A glutamate on one strand of the target meets both chains of an antibody Fv, taking a hydrogen bond from one and a salt bridge from the other. The target is a bacterial HicB-like antitoxin domain-containing protein, possibly a single domain of it.

Target sequence: MFYTIKAMIYQGEESGFVAECVELPVVTQGATLDDVIRNLREALALHLEGEDLQALGFVARPPISVNFEMEPIYA

Starting Fv: VH: QVQLVQSGAEVKKPGASVKVSCKAFGYDSHDYAMHWVRQAPGQGLEWVGMILFGNGFTNYAQKFQGRVTMTRDTSISTAYMELSRLRSDDTAVYYCARQDSKPPGFEIWGQGTMVTVSS VL: DIQMTQSPSSVSASVGDRVTIACRASESVDDVVNWYQQRPGKAPQLLIYAASNLASGVPSRFSGSGSGTDFTLTINSLQPEDFATYYCQQQLSRYKTFGGGTKLEIK

Predicted complex (target, then binder):
């Protein structure tokens, strides 16, 4: 039973950000972190439209759990 | 009941390119990721990259960045992997492997395509 | 990239034995580890997903456990058809990486 929908955010090849889901084959992009998060929520809503999440192995209303690594500013 | 059938074996010279196809048969949605995994003779599995079949998004392992291109043709349910500037250590069986919404792992595999690079 | 280290690289065992194969990730991969069985001359087959879930059609003598960095695959009551190489794989990060494999030989 999956309690969350897991996603990884990473920097795009040239610019911007990519959000890639772990359990679900959903990927989206955005110019900013706010954009990619908004786009991820929308892409997931579309992918899951009419789907039975429990049949896919999730709890009924799982939140999205996002992992994002970034470099701090080093002196 | 989706089945993946790959193109036949290839023999190439160093410096050439190879393009391997992977065609899906059976009832199919386009909501899946197609991964490519290679295996050199007597060696383990190595992830090459993936393409999201629905929108064409690609993600390549760093080792192959700049040498691999993954594409798909939705009208014939076929994914492709092209590897350029071949060298002898690219000799391997190349598998396509499909990830759907459940289970998350790579559940459906093609039969593999042997690519031999020799002078 | 997250490295997946398998041990042992090979093991010989008898039918009926209990065999445990270990996999260690170089950093936490949560529970996002899959296990594959590859019989000689065949494509790999998904055995376990998300550390502990059996894939469809996999016998109950197979089980998986672990989270974070340390994972195990256990085969209870080894059968002749279990002669194969077993691979772990992390699927959490951008680059999906496999372990080096464990070859299981039946005495």
């Amino acid at each position: 039973m999956f309690y969350t929908i897991k996603a990884m955010i990473y920097q795009g090849e040239e610019s911007g950000f990519v959000a890639e889901c772990v359990e679900l084959p959903v990927v989206t992009q955005g110019a900013t972190l706010d954009d990619v998060i908004r786009n991820l929520r929308e892409a997931l809503a579309l992918h899951l439209e009419g789907e039975d999440l429990q049949a896919l192995g999730f709890v009924a209303r799982p939140p999205i759990s996002v992992n994002f690594e970034m470099e701090p500013i080093y002196a | 009941q989706v089945q993946l059938v790959q193109s036949g074996a290839e023999v190439k010279k160093p410096g050439a390119s190879v393009k391997v196809s992977c065609k899906a048969f059976g009832y199919d949605s386009h909501d899946y990721a197609m991964h490519w995994v290679r295996q050199a003779p007597g060696q383990g599995l190595e992830w090459v990259g993936m393409i999201l079949f629905g929108n064409g998004f690609t993600n390549y392992a760093q080792k192959f960045q700049g040498r691999v291109t993954m594409t798909r043709d939705t009208s014939i349910s076929t994914a492709y992997m092209e590897l350029s500037r071949l060298r002898s250590d690219d000799t391997a069986v190349y598998y396509c492997a499909r990830q759907d919404s459940k289970p998350p792992g790579f559940e459906i595999w093609g039969q593999g395509t042997m690519v031999t690079v020799s002078s | 990239d997250i490295q997946m280290t398998q041990s042992p690289s090979s093991v010989s065992a008898s039918v009926g034995d209990r065999v445990t194969i270990a996999c260690r990730a170089s950093e936490s991969v949560d529970d996002v580890v899959n296990w594959y069985q590859q019989r000689p001359g065949k494509a790999p087959q998904l055995l376990i997903y998300a550390a502990s879930n059996l894939a469809s059609g996999v016998p109950s003598r197979f089980s998986g456990s672990g989270s974070g960095t340390d994972f195990t695959l256990t085969i209870n009551s080894l059968q002749p058809e279990d002669f194969a190489t077993y691979y772990c794989q992390q699927q959490l990060s951008r680059y999906k990486t496999f372990g080096g494999g464990t070859k299981l030989e039946i005495k």

Every structure and binding outcome here comes from computation, with nothing measured. Numbering runs sequentially along each chain, making that glutamate target E20. Each step is compared with the parent sequence, the best design so far.

Q: Will the target be bound less tightly after light-chain D31Q?

A: Yes, much less tightly, by prediction. This CDR-L1 aspartate forms a salt bridge with target K6, and with glutamine the Fv cannot be placed reliably. Losing the negative charge is a plausible cause.

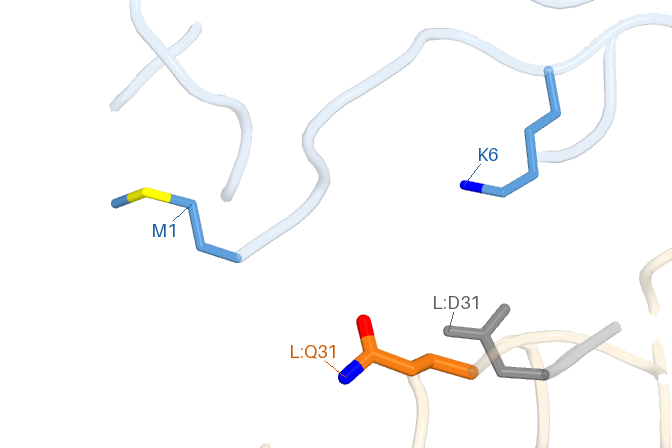
Light-chain D31Q, with the old side chain gray, the new one orange, and target M1 and K6 blue. In every panel, a dashed line is a polar contact in that particular model; only those that persist from model to model count as bonds in the text.

Q: Only swaps that improve binding are worth keeping. Does heavy-chain P104S qualify?

A: It doesn't; predicted binding falls sharply. The CDR-H3 proline rests against target F2 and E23, while the serine variant has no dependable pose. Serine probably gives up both nonpolar surface and loop stiffness.

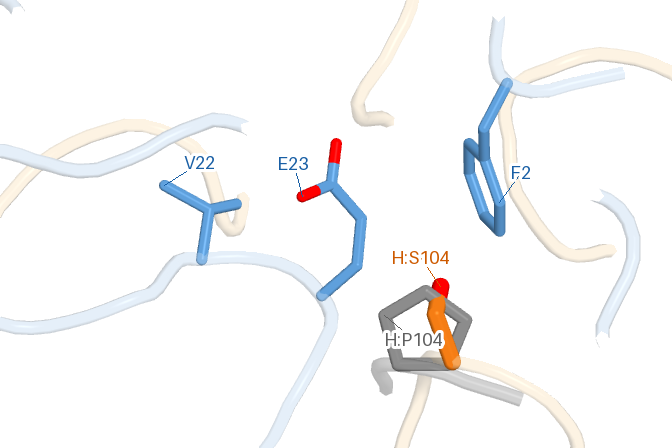
Heavy-chain P104S beside target F2, V22 and E23.

Q: What is the call on heavy-chain F57I: keep, cut, or indifferent?

A: Keep; predicted binding improves greatly. In CDR-H2, phenylalanine touches target V18, V27 and Q29, whereas isoleucine lies along V27, T28 and Q29. Heavy-chain N55 gains a hydrogen bond to the target V27 backbone, suggesting that the smaller, branched side chain lets the loop settle against this strand. Light-chain Y49 leaves target F2 and light-chain D31 loses its salt bridge, so that bridge alone may not explain the first step.

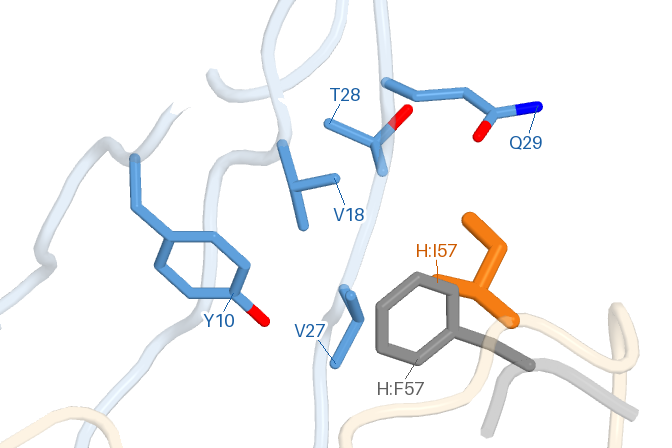
Heavy-chain F57I beside target V18, V27, T28 and Q29.

Q: Does light-chain A50W represent an improvement?

A: No; modelled binding is about the same, and alanine stays. In CDR-L2, alanine touches target F2, and tryptophan also reaches V22 and E23. Heavy-chain D31 and N59 gain hydrogen bonds to target H47 and Y10, but heavy-chain P104 loses target F2. The gains and losses may cancel.

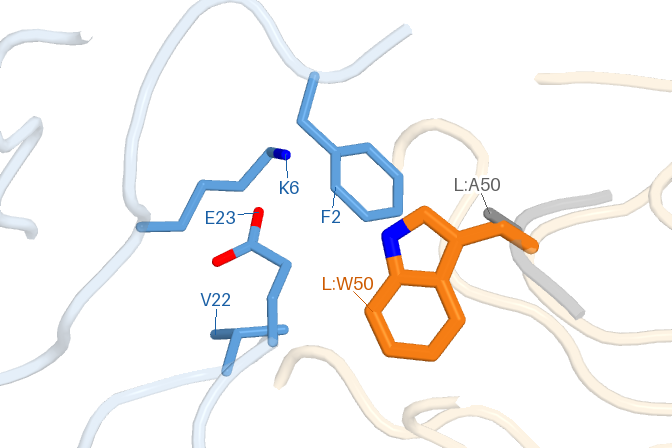
Light-chain A50W beside target F2, V22 and E23.

Q: Can light-chain R94I out-bind the parent sequence?

A: No, it is predicted to fall far short. The CDR-L3 arginine lies against target Y10, and isoleucine yields no trustworthy complex. A long, positively charged side chain may suit that aromatic ring and its acidic surroundings.

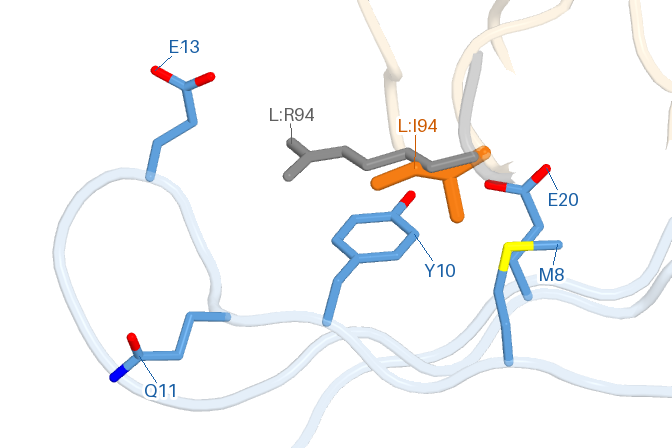
Light-chain R94I, laid onto the parent's pose, near target Y10, E13 and E20.

Q: What happens to binding with heavy-chain N59L?

A: It is expected to deteriorate badly. This CDR-H2 asparagine hydrogen-bonds to target E20, and with leucine the pose becomes uncertain. Leucine is similar in size but cannot donate that bond, which likely matters beside a carboxylate.

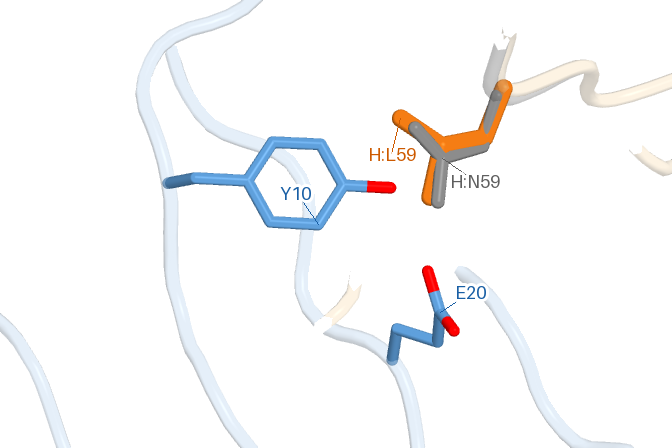
Heavy-chain N59L, laid onto the parent's pose, near target Y10 and E20.

Q: Will heavy-chain D100Y loosen the hold on the target?

A: Yes, the predicted hold is far weaker. The CDR-H3 aspartate only grazes target E23 and P25, yet the tyrosine variant finds no convincing placement. Such faint contacts do not explain the loss.

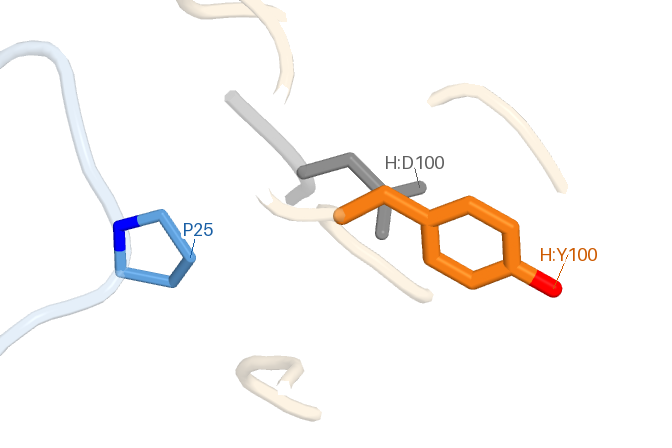
Heavy-chain D100Y beside target P25.

Q: If better binding is the requirement, does heavy-chain K102H qualify?

A: It qualifies; predicted binding goes up, and the swap joins the parent sequence. Lysine in CDR-H3 leans on target L56. Histidine keeps that contact and adds a hydrogen bond to the L56 backbone, which may anchor the loop at this helix end. Light-chain Y49 also returns to target F2, and heavy-chain Q65 settles against target E13.

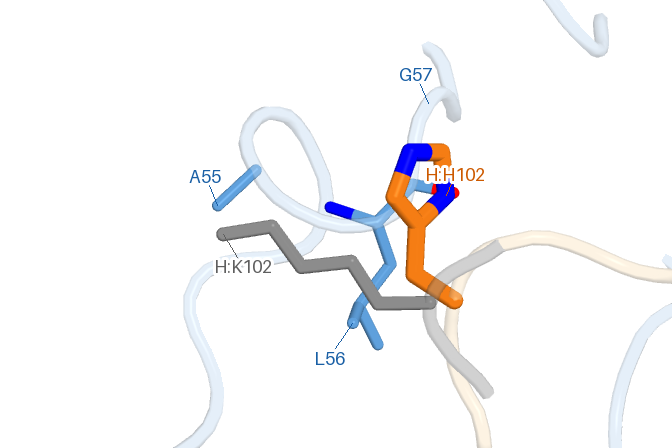
Heavy-chain K102H beside target A55, L56 and G57.

Q: Keep, cut, or indifferent on light-chain Y49M + K96H?

A: Cut; computed binding worsens greatly, and the pose is unresolved. In the parent sequence, framework Y49 touches target F2, and K96 in CDR-L3 forms the salt bridge with target E20. Losing that charge pair is a reasonable suspect, but neither swap is tested alone.

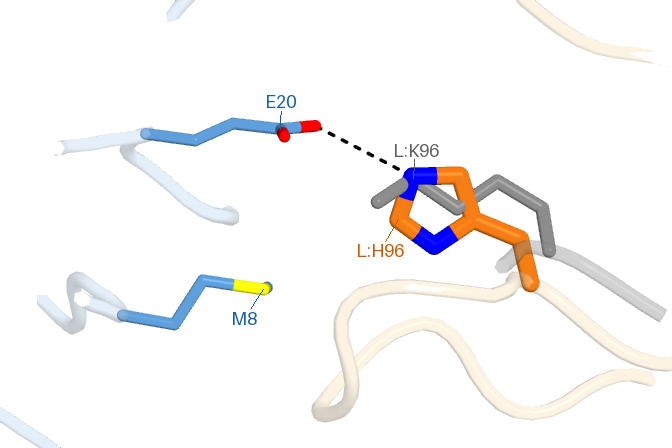
Light-chain K96H beside target M8 and E20.

Q: Is heavy-chain P104I an improvement?

A: No, it is a large predicted regression. Isoleucine touches target F2 and E23 just as proline does, while light-chain Y49 loses target F2 and light-chain L92 gains target K6. These contacts explain little. Since serine also fares poorly, proline's backbone constraint may be what counts.

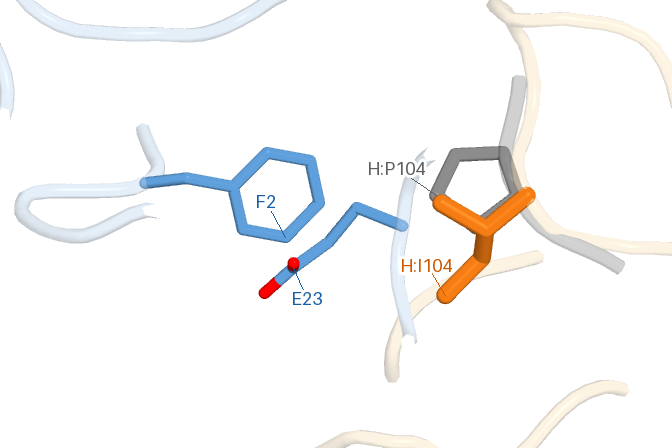
Heavy-chain P104I beside target F2 and E23.

Q: Can heavy-chain N59W + light-chain D30S beat the parent sequence?

A: No, predicted binding falls far short, with no reliable pose. The pair removes asparagine's hydrogen bond to target E20 and a CDR-L1 aspartate that skims target K6. This echoes heavy-chain N59L, although either swap could contribute.

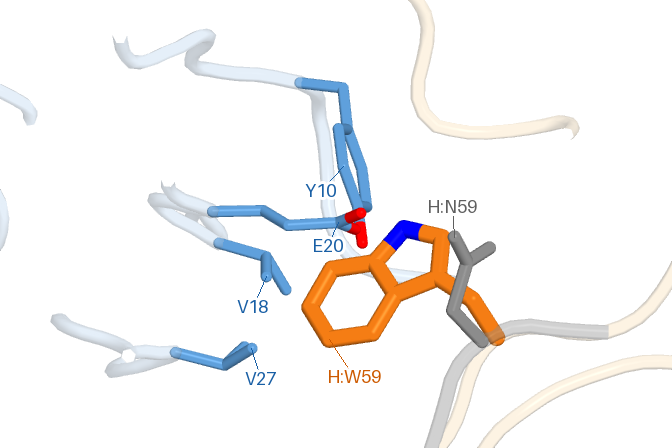
Heavy-chain N59W, laid onto the parent's pose, near target Y10, E20 and V27.

Q: How does binding respond to heavy-chain D100Q?

A: It is predicted to stay about level, so aspartate remains. Both residues merely brush target E23 and P25. The charge seems dispensable, which suggests that tyrosine's trouble here is its bulky ring.

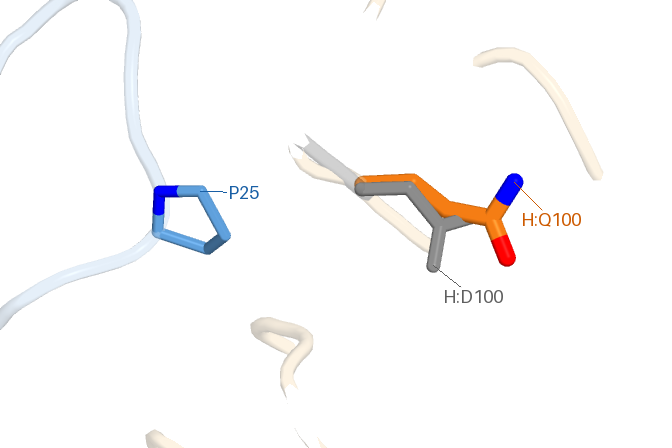
Heavy-chain D100Q beside target P25.

Q: Will the target be held less tightly after heavy-chain I57H + S101I?

A: Yes, far less tightly in the prediction, and no credible complex emerges. Heavy-chain I57 lines the target strand from V27 to Q29, while S101 in CDR-H3 hydrogen-bonds to target H47 and touches L56. A polar ring may suit the strand poorly, or branched isoleucine may fit badly beside H47; the pair cannot separate these ideas.

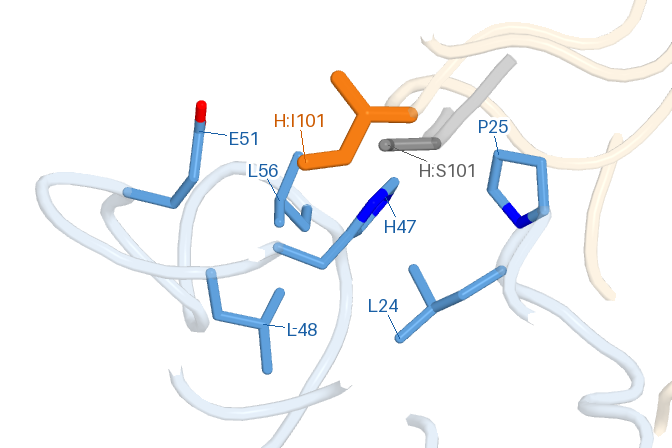
Heavy-chain S101I beside target L24, P25, H47 and L56.

Q: Does heavy-chain P104K + light-chain L92Y earn a place by improving binding?

A: It doesn't; modelled binding drops steeply, leaving the pose in doubt. The proline against target F2 and E23 is lost, and tyrosine replaces a CDR-L3 leucine at the fringe of target K6, M8 and V22. Earlier proline swaps make the lysine suspect without clearing the tyrosine.

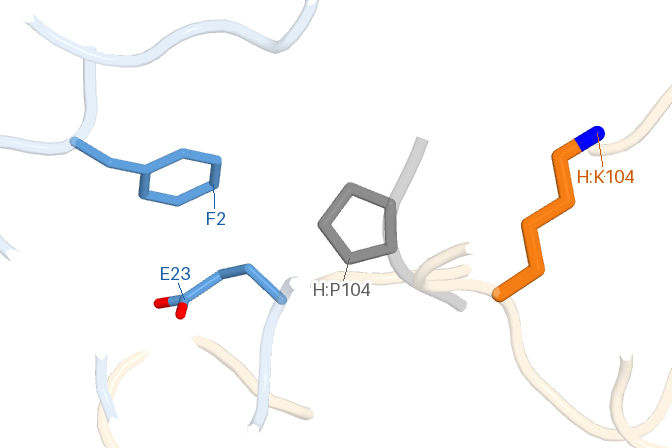
Heavy-chain P104K beside target F2 and E23.

Q: What is the call on light-chain R94Y: keep, cut, or indifferent?

A: Cut; predicted binding is much worse. Arginine's contact with target Y10 gives way to an uncertain placement. Neither an aromatic nor an aliphatic replacement serves, consistent with a need for arginine's charge or flexible reach.

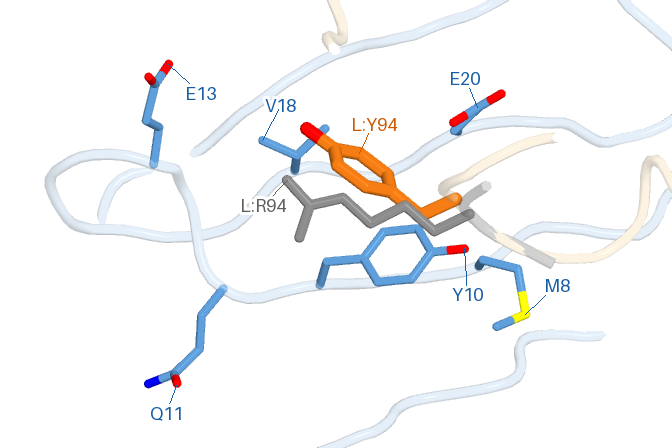
Light-chain R94Y beside target Y10, E13 and E20.

Q: Does heavy-chain L52F + S101M represent an improvement?

A: Yes, a predicted improvement, and both swaps carry forward. In CDR-H2, phenylalanine keeps leucine's contacts with target P25, V26 and V27 and adds E20. Methionine trades serine's hydrogen bond to target H47 for packing across L24, P25, H47 and L56. Light-chain L92 closes on target V22, while losses include the heavy-chain Q99 hydrogen bond to that residue's backbone and the light-chain Y49 contact with target F2. Broader nonpolar packing probably outweighs these, though neither swap can take sole credit.

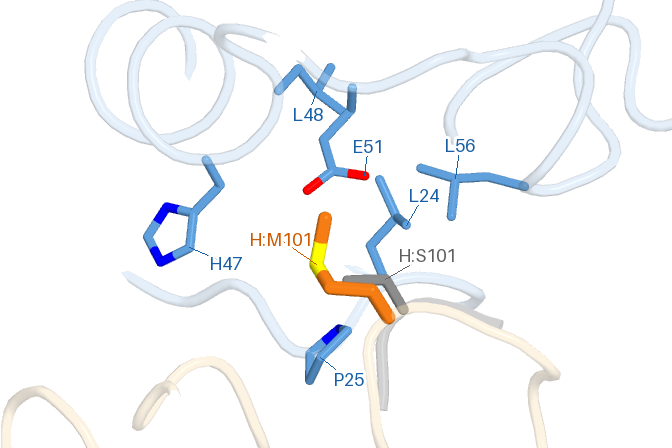
Heavy-chain S101M beside target L24, P25, H47 and L56.

Q: Can light-chain S93G out-bind the parent sequence?

A: No, the prediction is roughly a tie, and serine stays. Either residue at this CDR-L3 position makes only glancing contact with target M8, so the hydroxyl appears to add little.

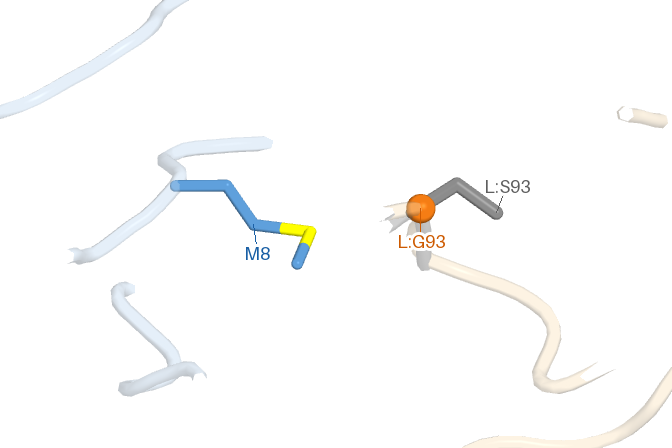
Light-chain S93G beside target M8.

The best design carries heavy-chain L52F + F57I + S101M + K102H. It is predicted to bind far better than the start, with a confidently modelled interface.

Final Fv: VH: QVQLVQSGAEVKKPGASVKVSCKAFGYDSHDYAMHWVRQAPGQGLEWVGMIFFGNGITNYAQKFQGRVTMTRDTSISTAYMELSRLRSDDTAVYYCARQDMHPPGFEIWGQGTMVTVSS VL: DIQMTQSPSSVSASVGDRVTIACRASESVDDVVNWYQQRPGKAPQLLIYAASNLASGVPSRFSGSGSGTDFTLTINSLQPEDFATYYCQQQLSRYKTFGGGTKLEIK

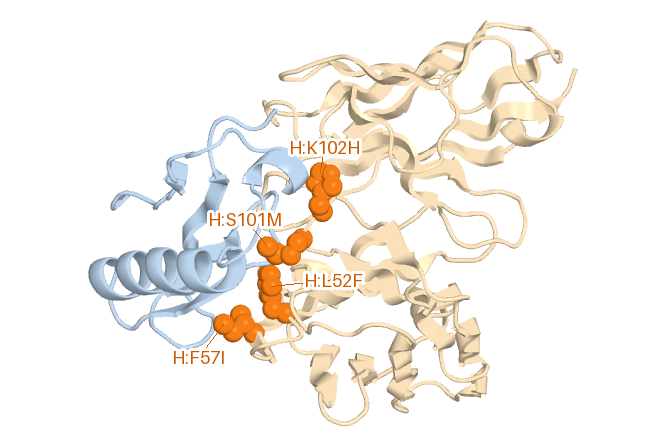
The whole final complex, with the target pale blue, the binder pale orange, and side chains that differ from the start as orange spheres.

Against this target, the predictions favor nonpolar packing supported by specific polar partners. Heavy-chain F52 and I57 cover target P25 through Q29 with an aromatic ring and a branched aliphatic side chain, and flexible heavy-chain M101 reaches among target L24, P25, H47 and L56. Heavy-chain N55 and H102 add hydrogen bonds to the target backbone. Target E20 is best served by a hydrogen-bond donor at heavy-chain N59 and probably a positive charge at light-chain K96. Target Y10 favors light-chain R94, and target F2 and E23 favor heavy-chain P104.

The predictions argue against replacing that arginine or proline, making heavy-chain N59 hydrophobic, putting a bulky ring at heavy-chain D100, or, at least in the starting design, neutralizing light-chain D31. Extra contact alone, as with light-chain A50W, need not improve predicted binding.